Side-chain substitutions in a minibinder against a Paenibacillus DUF2508 protein

The starting design was a 94-residue helical minibinder, modelled with its third and fourth helices lying against a helical face of a DUF2508 domain-containing protein from Paenibacillus. All structures and binding effects here are predictions, and experiments might show something different.

Target sequence: MDKAGEGMRRLSEEEKDELSKKQALKQEIKETLTEWENANRFFHHAVGKEQVDYAIYNIITAEKRYDMLLGKAKQMQGPWPKWEGIVK

Starting binder: SSKEIEKLIKEAQKLIEESEKSGKVDMKRVKSIAERAYNYIKKNGVDDKILEKRVISLIALAEAIEKGGMSFKLQLEIAKRLKSALENILDVVQ

The two are predicted to dock like this:
């Protein structure tokens, strides 16, 4: 018996779409954090001015992307607090 | 409790404004504010590992840049990222 279709409250198409968008954004944030961690690791082992410069730019880029994605996530929650309290 | 972070945010903003007028960034002040932010996180039990790592990274970046060689624009951007991290800390503690 398929456990996915049994005993679960049925989600509307709108609820399924919103969940999918939140999961995709969560994955993008996770990817950015991994990139940030890799950039910091490279910085920790960087030798010489050129590698240090490169590492610093990579760290900044990853943090800027993280800030952008976090703002996008807040916008999804913030613009919908009235109807969001109903959807879930 | 949140007054300490609000003070750090104001100090970071003042540093940014002074830097824009002078064309120079005081990276020792950037580092000092970042260290105080780290101490605040530990003292007040702020349980956000990402924010903690961001502040540690900012301390390390300020130290590296004090040795010289980075553009004003990059140094100013690091100061702005410090302010952003402080604002995120304020959000967590409110």
């Amino acid at each position: 018996m398929d456990k996915a279709g049994e005993g679960m409250r049925r989600l509307s198409e709108e609820e399924k779409d919103e969940l999918s968008k939140k999961q995709a954004l969560k994955q993008e944030i996770k990817e950015t954090l991994t990139e940030w961690e890799n950039a910091n690791r490279f910085f920790h082992h960087a030798v010489g001015k050129e590698q240090v410069d490169y590492a610093i730019y990579n760290i900044i880029t990853a943090e800027k992307r993280y800030d952008m994605l976090l703002g996008k996530a807040k916008q999804m929650q913030g613009p919908w607090p009235k109807w969001e309290g109903i959807v879930k | 409790s949140s007054k300490e972070i609000e003070k750090l945010i104001k100090e970071a903003q003042k540093l940014i404004e002074e830097s824009e007028k002078s064309g120079k960034v005081d990276m020792k002040r950037v580092k000092s504010i970042a260290e105080r932010a780290y101490n605040y996180i530990k003292k007040n039990g702020v349980d956000d590992k990402i924010l903690e790592k961001r502040v540690i990274s900012l301390i390390a970046l300020a130290e590296a840049i004090e040795k010289g060689g980075m553009s004003f624009k990059l140094q100013l951007e690091i100061a702005k990222r410090l302010k952003s991290a402080l604002e995120n800390i304020l959000d967590v503690v409110q």

Along binder helix 3, Ile50, Lys53 and Ser57 met target Leu33, Trp36, Glu37 and Asn40, while binder Leu61, Ala64 and Ile65 covered target Phe43, Ile56 and Ile59. The following loop reached target Lys49, Asp53 and Ile56. Helix 4 lay over target Ile56, Tyr57 and Ile60, with binder Glu77 and Arg81 forming salt bridges to target Lys64 and Glu63, respectively. Each round made one substitution in the template, meaning the best design up to that point.

In round 1, binding to the target under Lys53 to Glu was predicted to be impaired. This helix 3 lysine had rested on target Trp36 and paired with target Glu37. The variant could not be placed reliably, but putting an acid beside Glu37 probably turned attraction into repulsion.

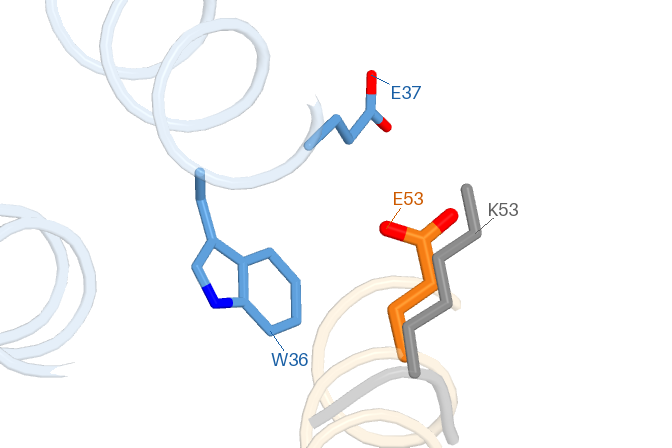
Binder Lys53 to Glu, with the old side chain gray, the new one orange, and target Trp36 and Glu37 blue. Here and below, any dashes link polar atoms that lie close in one sampled model; only those that persist from model to model count as bonds in the text.

Binding-wise, the Leu74 to Tyr variant of round 2 was computed to be impaired. The leucine, on helix 4, had nestled against target Ile56, Tyr57 and Ile60. No dependable arrangement emerged with tyrosine, whose large ring may not have fitted there.

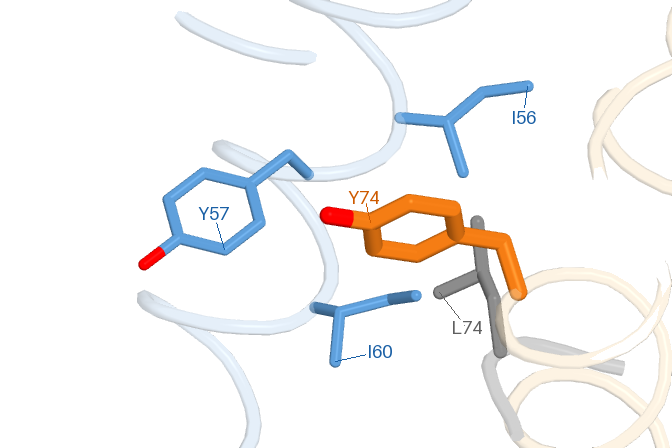
Binder Leu74 to Tyr, near target Ile56, Tyr57 and Ile60.

Round 3 changed Arg54 to His, and the predicted consequence for complex formation was a loss. From helix 3, the arginine had only grazed target Trp36, Glu63, Tyr66 and Asp67. The histidine variant's placement was uncertain, though a shorter, mostly neutral side chain would plausibly serve those acids less well.

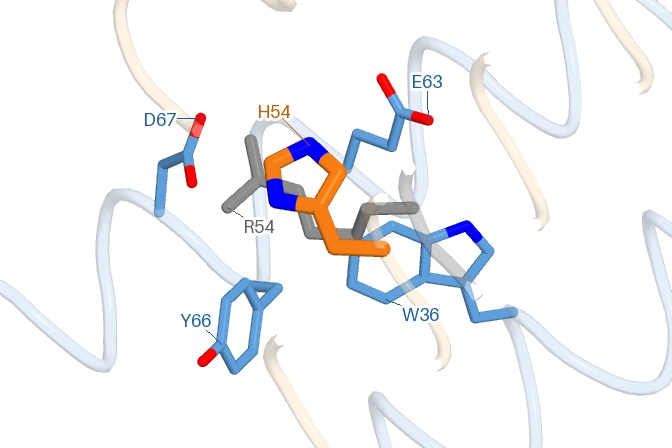
Binder Arg54 to His, near target Trp36, Glu63, Tyr66 and Asp67.

Against the template, Arg54 to Lys in round 4 was modelled as about equivalent. Lysine leaned on target Trp36 and Tyr66 and formed a salt bridge with target Asp67, while binder Leu74 lost touch with target Ile60. Taken with histidine, this suggested that a long, positive side chain suited the site. The template kept arginine.

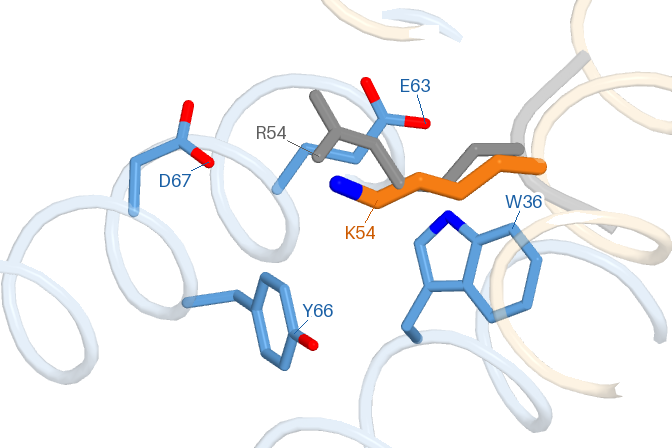
Binder Arg54 to Lys, near target Trp36, Glu63, Tyr66 and Asp67.

In round 5, predicted binding under Leu74 to Thr was preserved. Threonine traded leucine's hydrophobic contacts for a hydrogen bond to target Tyr57, and binder Ser84 gained one to target Asp67. The polar gains may have offset the lost packing, and leucine stayed.

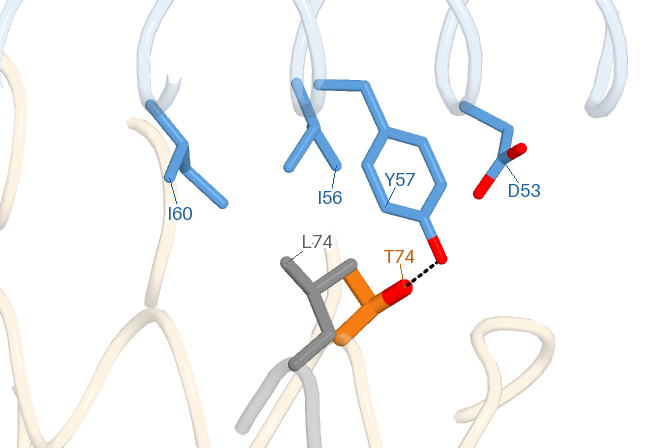
Binder Leu74 to Thr, beside target Asp53, Ile56, Tyr57 and Ile60.

The Leu74 to Glu variant of round 6 was expected to bind less well. It gave no trustworthy geometry to compare with leucine's. A likely difficulty was the negative charge, set among the target's isoleucines and close to its Asp53.

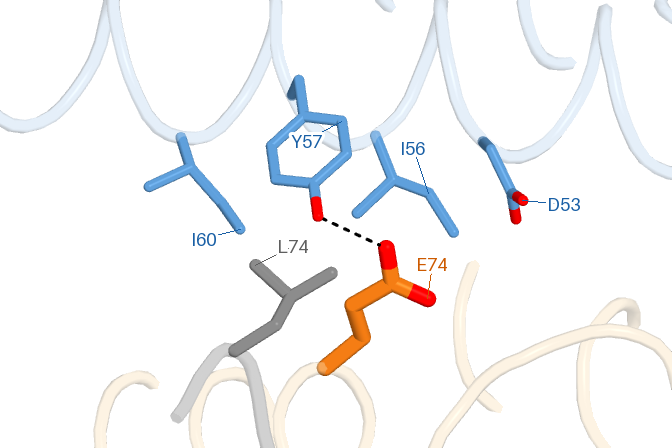
Binder Leu74 to Glu, beside target Asp53, Ile56, Tyr57 and Ile60.

Round 7 took Ala64 to Met, with a computed loss in complex formation. The alanine's methyl group on helix 3 had sat against target Phe43. Methionine left the docking unresolved, perhaps because the helices approached too closely there for a long side chain.

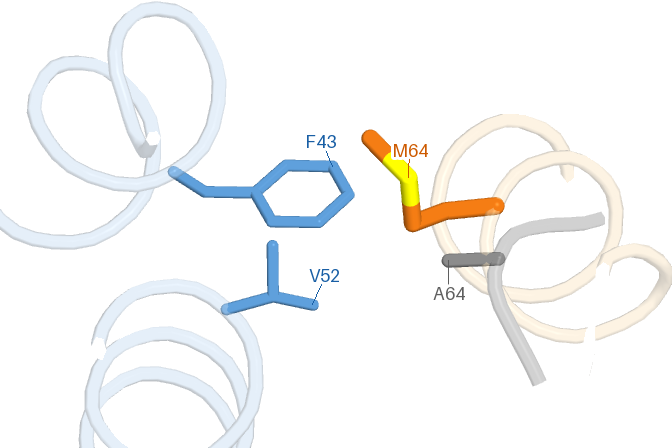
Binder Ala64 to Met, with target Phe43 and Val52.

Compared with the template, Gln13 to Glu in round 8 was predicted to be equivalent, and it was not retained. Neither residue made lasting contact with the target from helix 1. The backbone hydrogen bond from binder Gly69 to target Lys49 disappeared at no evident cost.

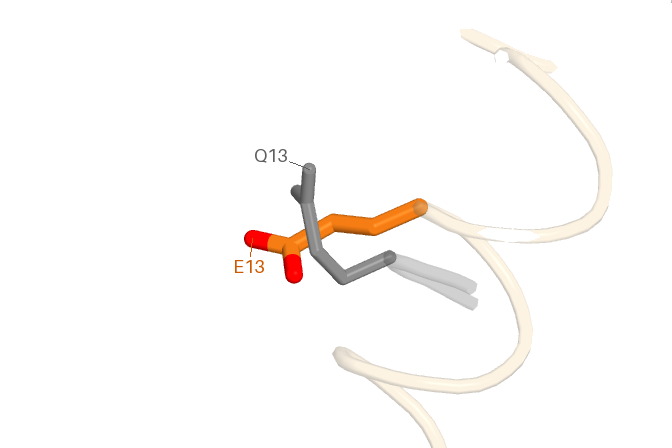
Binder Gln13 to Glu, with no target residue close enough to draw.

In round 9, modelled binding under Ala64 to Ile was impaired. Where alanine had fitted against target Phe43, the branched isoleucine gave no reliable complex. Methionine had behaved likewise, so lack of room seemed the common cause.

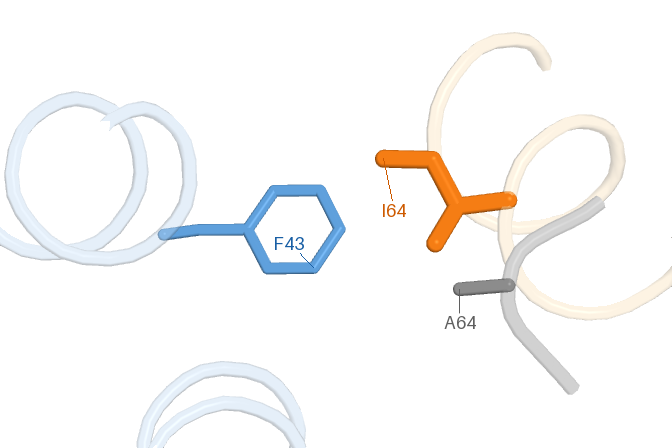
Binder Ala64 to Ile, with target Phe43.

Binding-wise, the Arg81 to Val variant of round 10 was predicted to be greatly improved, and it became the template. On helix 4, valine gave up the salt bridge to target Glu63, still touched that residue, and added packing against target Ile60. Binder Arg54 now paired with Glu63 and lay against target Tyr66, although binder Leu74 slipped off Ile60. Valine probably extended the hydrophobic patch while freeing the acid for another arginine.

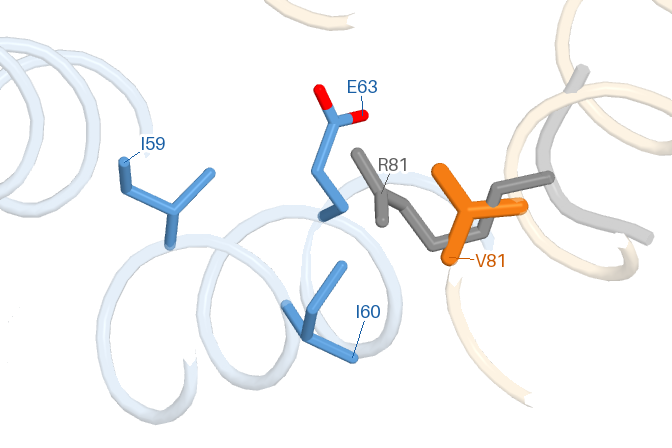
Binder Arg81 to Val, facing target Ile59, Ile60 and Glu63.

Round 11 changed Ile78 to Val, and the computed consequence was a gain, so this was carried forward too. Both residues contacted target Ile60 from helix 4. Elsewhere, binder Ala60 reached target Phe43, binder Leu61 reached target Ile60, and the backbone of binder Gly68 hydrogen-bonded to target Lys49, while binder Asn88 lost a hydrogen bond to target Asp67. Trimming a carbon may have let helix 3 settle closer.

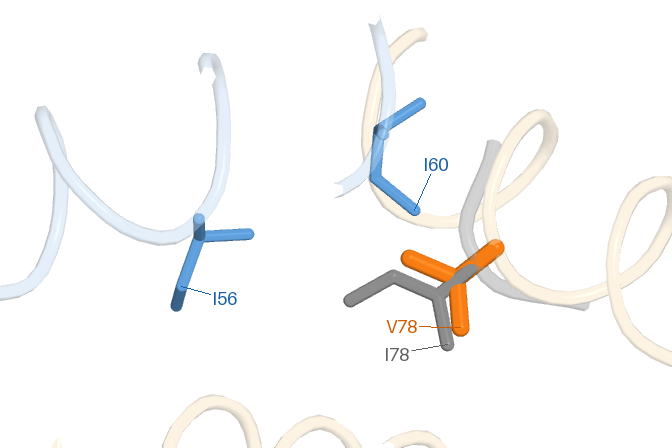
Binder Ile78 to Val, facing target Ile56 and Ile60.

Against that template, Leu61 to Met in round 12 was modelled as equivalent and was not kept. In the middle of helix 3, methionine held on to target Ile59 and Ile60 but exchanged target Phe43 for Ile56, and binder Asn88 regained its bond to target Asp67. One hydrophobic side chain apparently served as well as the other.

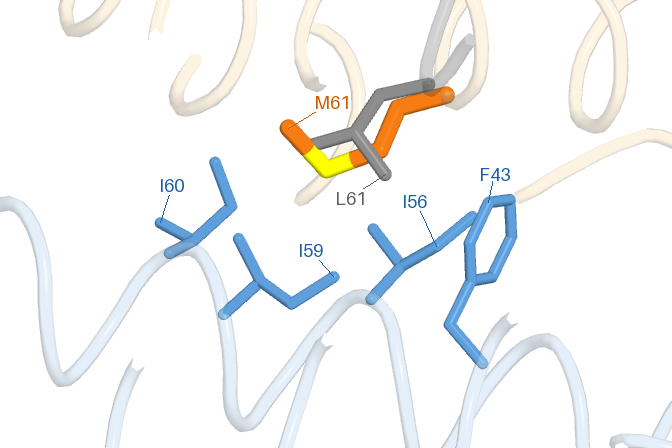
Binder Leu61 to Met, among target Phe43, Ile56, Ile59 and Ile60.

In round 13, binding under Gly68 to Tyr was predicted to improve, and tyrosine joined both valines in the template. Glycine, at the end of helix 3, had offered only a backbone hydrogen bond to target Lys49. The ring instead lay across target Gly48, Lys49 and Val52, probably burying surface that glycine could not reach. Binder Met70 picked up target Val52 and binder Asn88 bonded to target Asp67, while binder Leu61 and Leu74 lost target Ile60.

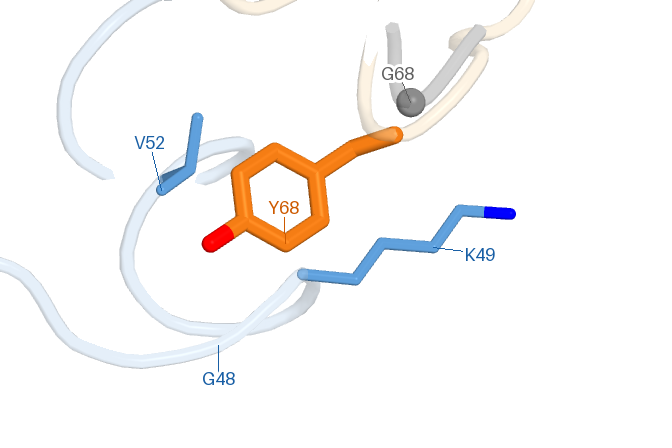
Binder Gly68 to Tyr, next to target Gly48, Lys49 and Val52.

The Asp48 to Tyr variant of round 14 was essentially unchanged in computed binding. The loop aspartate had no steady partner, whereas tyrosine touched target Val87. Binder Lys53 gained a salt bridge to target Glu37, and binder Asn88 lost its bond to target Asp67. These exchanges seemed to net little, and aspartate stayed.

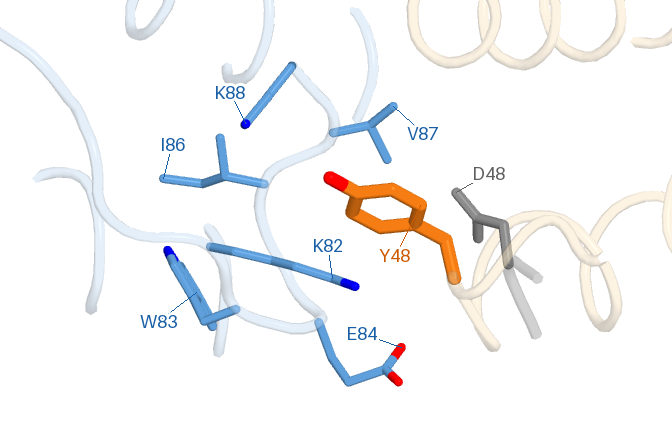
Binder Asp48 to Tyr, near target Trp83, Ile86, Val87 and their neighbours.

Round 15 applied Leu61 to Met with Tyr68 now present, and it made no real difference to predicted complex formation. Methionine kept leucine's contacts with target Ile56 and Ile59 but dropped Phe43. Binder Val81 gained target Lys64, and binder Arg54 lost target Tyr66. The template kept leucine.

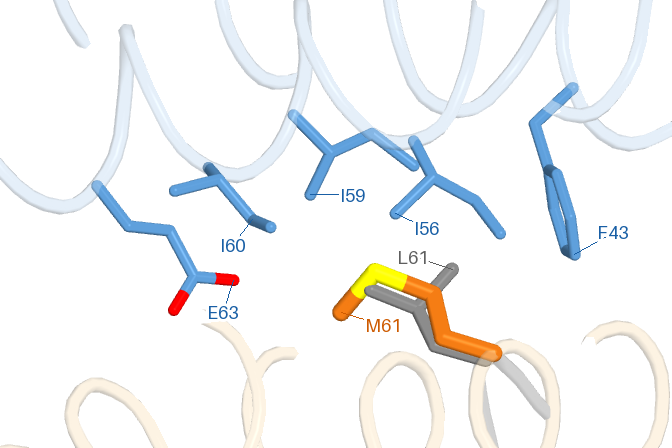
Binder Leu61 to Met, among target Phe43, Ile56, Ile59, Ile60 and Glu63.

Relative to the template, Arg54 to Pro in round 16 was computed to be far worse. Arginine had stretched along target Trp36, Glu63 and Tyr66, with salt bridges to Glu63 and Asp67. Proline retained only Trp36, although binder Lys53 paired with target Glu37. Losing the charge probably hurt, and proline, lacking a backbone NH, may also have disturbed helix 3.

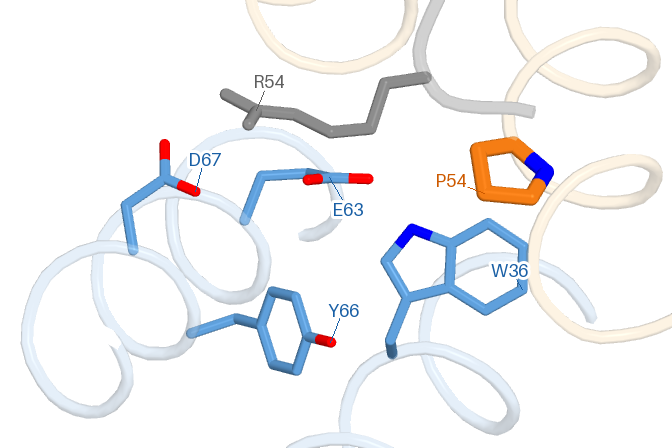
Binder Arg54 to Pro, near target Trp36, Glu63, Tyr66 and Asp67.

In round 17, predicted binding under Met70 to Trp was severely impaired. Tryptophan kept this loop position's contacts with target Val52 and Asp53, reached target Ile56 and hydrogen-bonded to Asp53. However, binder Ala60 came away from target Phe43, and binder Tyr68 from target Lys49. The bulky indole may have made its own contacts by displacing helix 3.

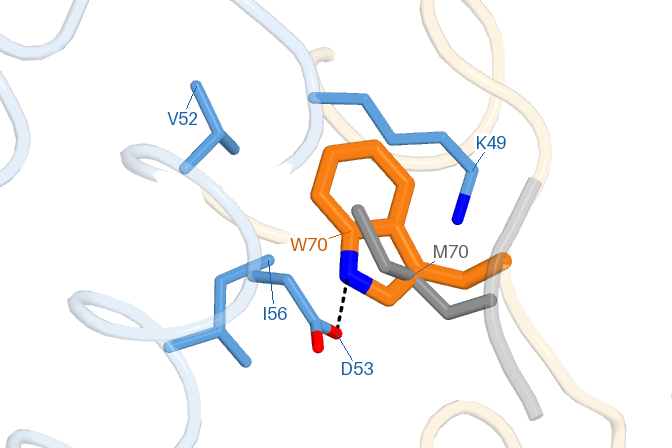
Binder Met70 to Trp, beside target Lys49, Val52, Asp53 and Ile56.

Binding-wise, the Val78 to Met variant of round 18 was modelled as impaired. Both side chains touched target Ile60, so the contacts did not explain the result. A preference for a small residue would fit valine outranking both isoleucine and methionine.

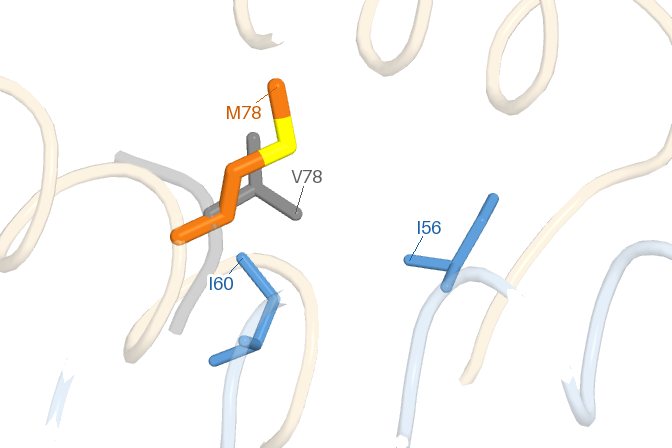
Binder Val78 to Met, facing target Ile56 and Ile60.

The best design overall combined Arg81 to Val, Ile78 to Val and Gly68 to Tyr. It was predicted to bind far better than the start, with a confidently modelled interface.

Final binder: SSKEIEKLIKEAQKLIEESEKSGKVDMKRVKSIAERAYNYIKKNGVDDKILEKRVISLIALAEAIEKYGMSFKLQLEVAKVLKSALENILDVVQ

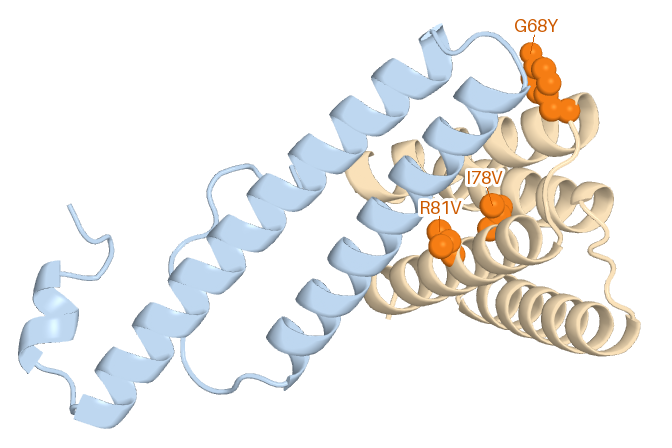
The final complex, with the target pale blue, the binder pale orange, and the substituted Tyr68, Val78 and Val81 side chains as orange spheres.

For this target, the predictions favored a close-fitting hydrophobic centre. That meant compact valines at binder positions 78 and 81 over target Ile60, leucine or methionine at 61 against target Ile56 and Ile59, and alanine at 64 against target Phe43. At the edge, they favored tyrosine at binder position 68 and methionine at 70 around target Val52. Binder position 74 accepted leucine or threonine.

They also favored long, positive side chains at binder positions 53 and 54, resting on target Trp36 near the target's Glu37, Glu63 and Asp67. The binder substitutions they disfavored were acids at 53 or 74, histidine or proline at 54, and extra bulk at 64, 70, 74 or 78, even where the larger side chain added contacts of its own.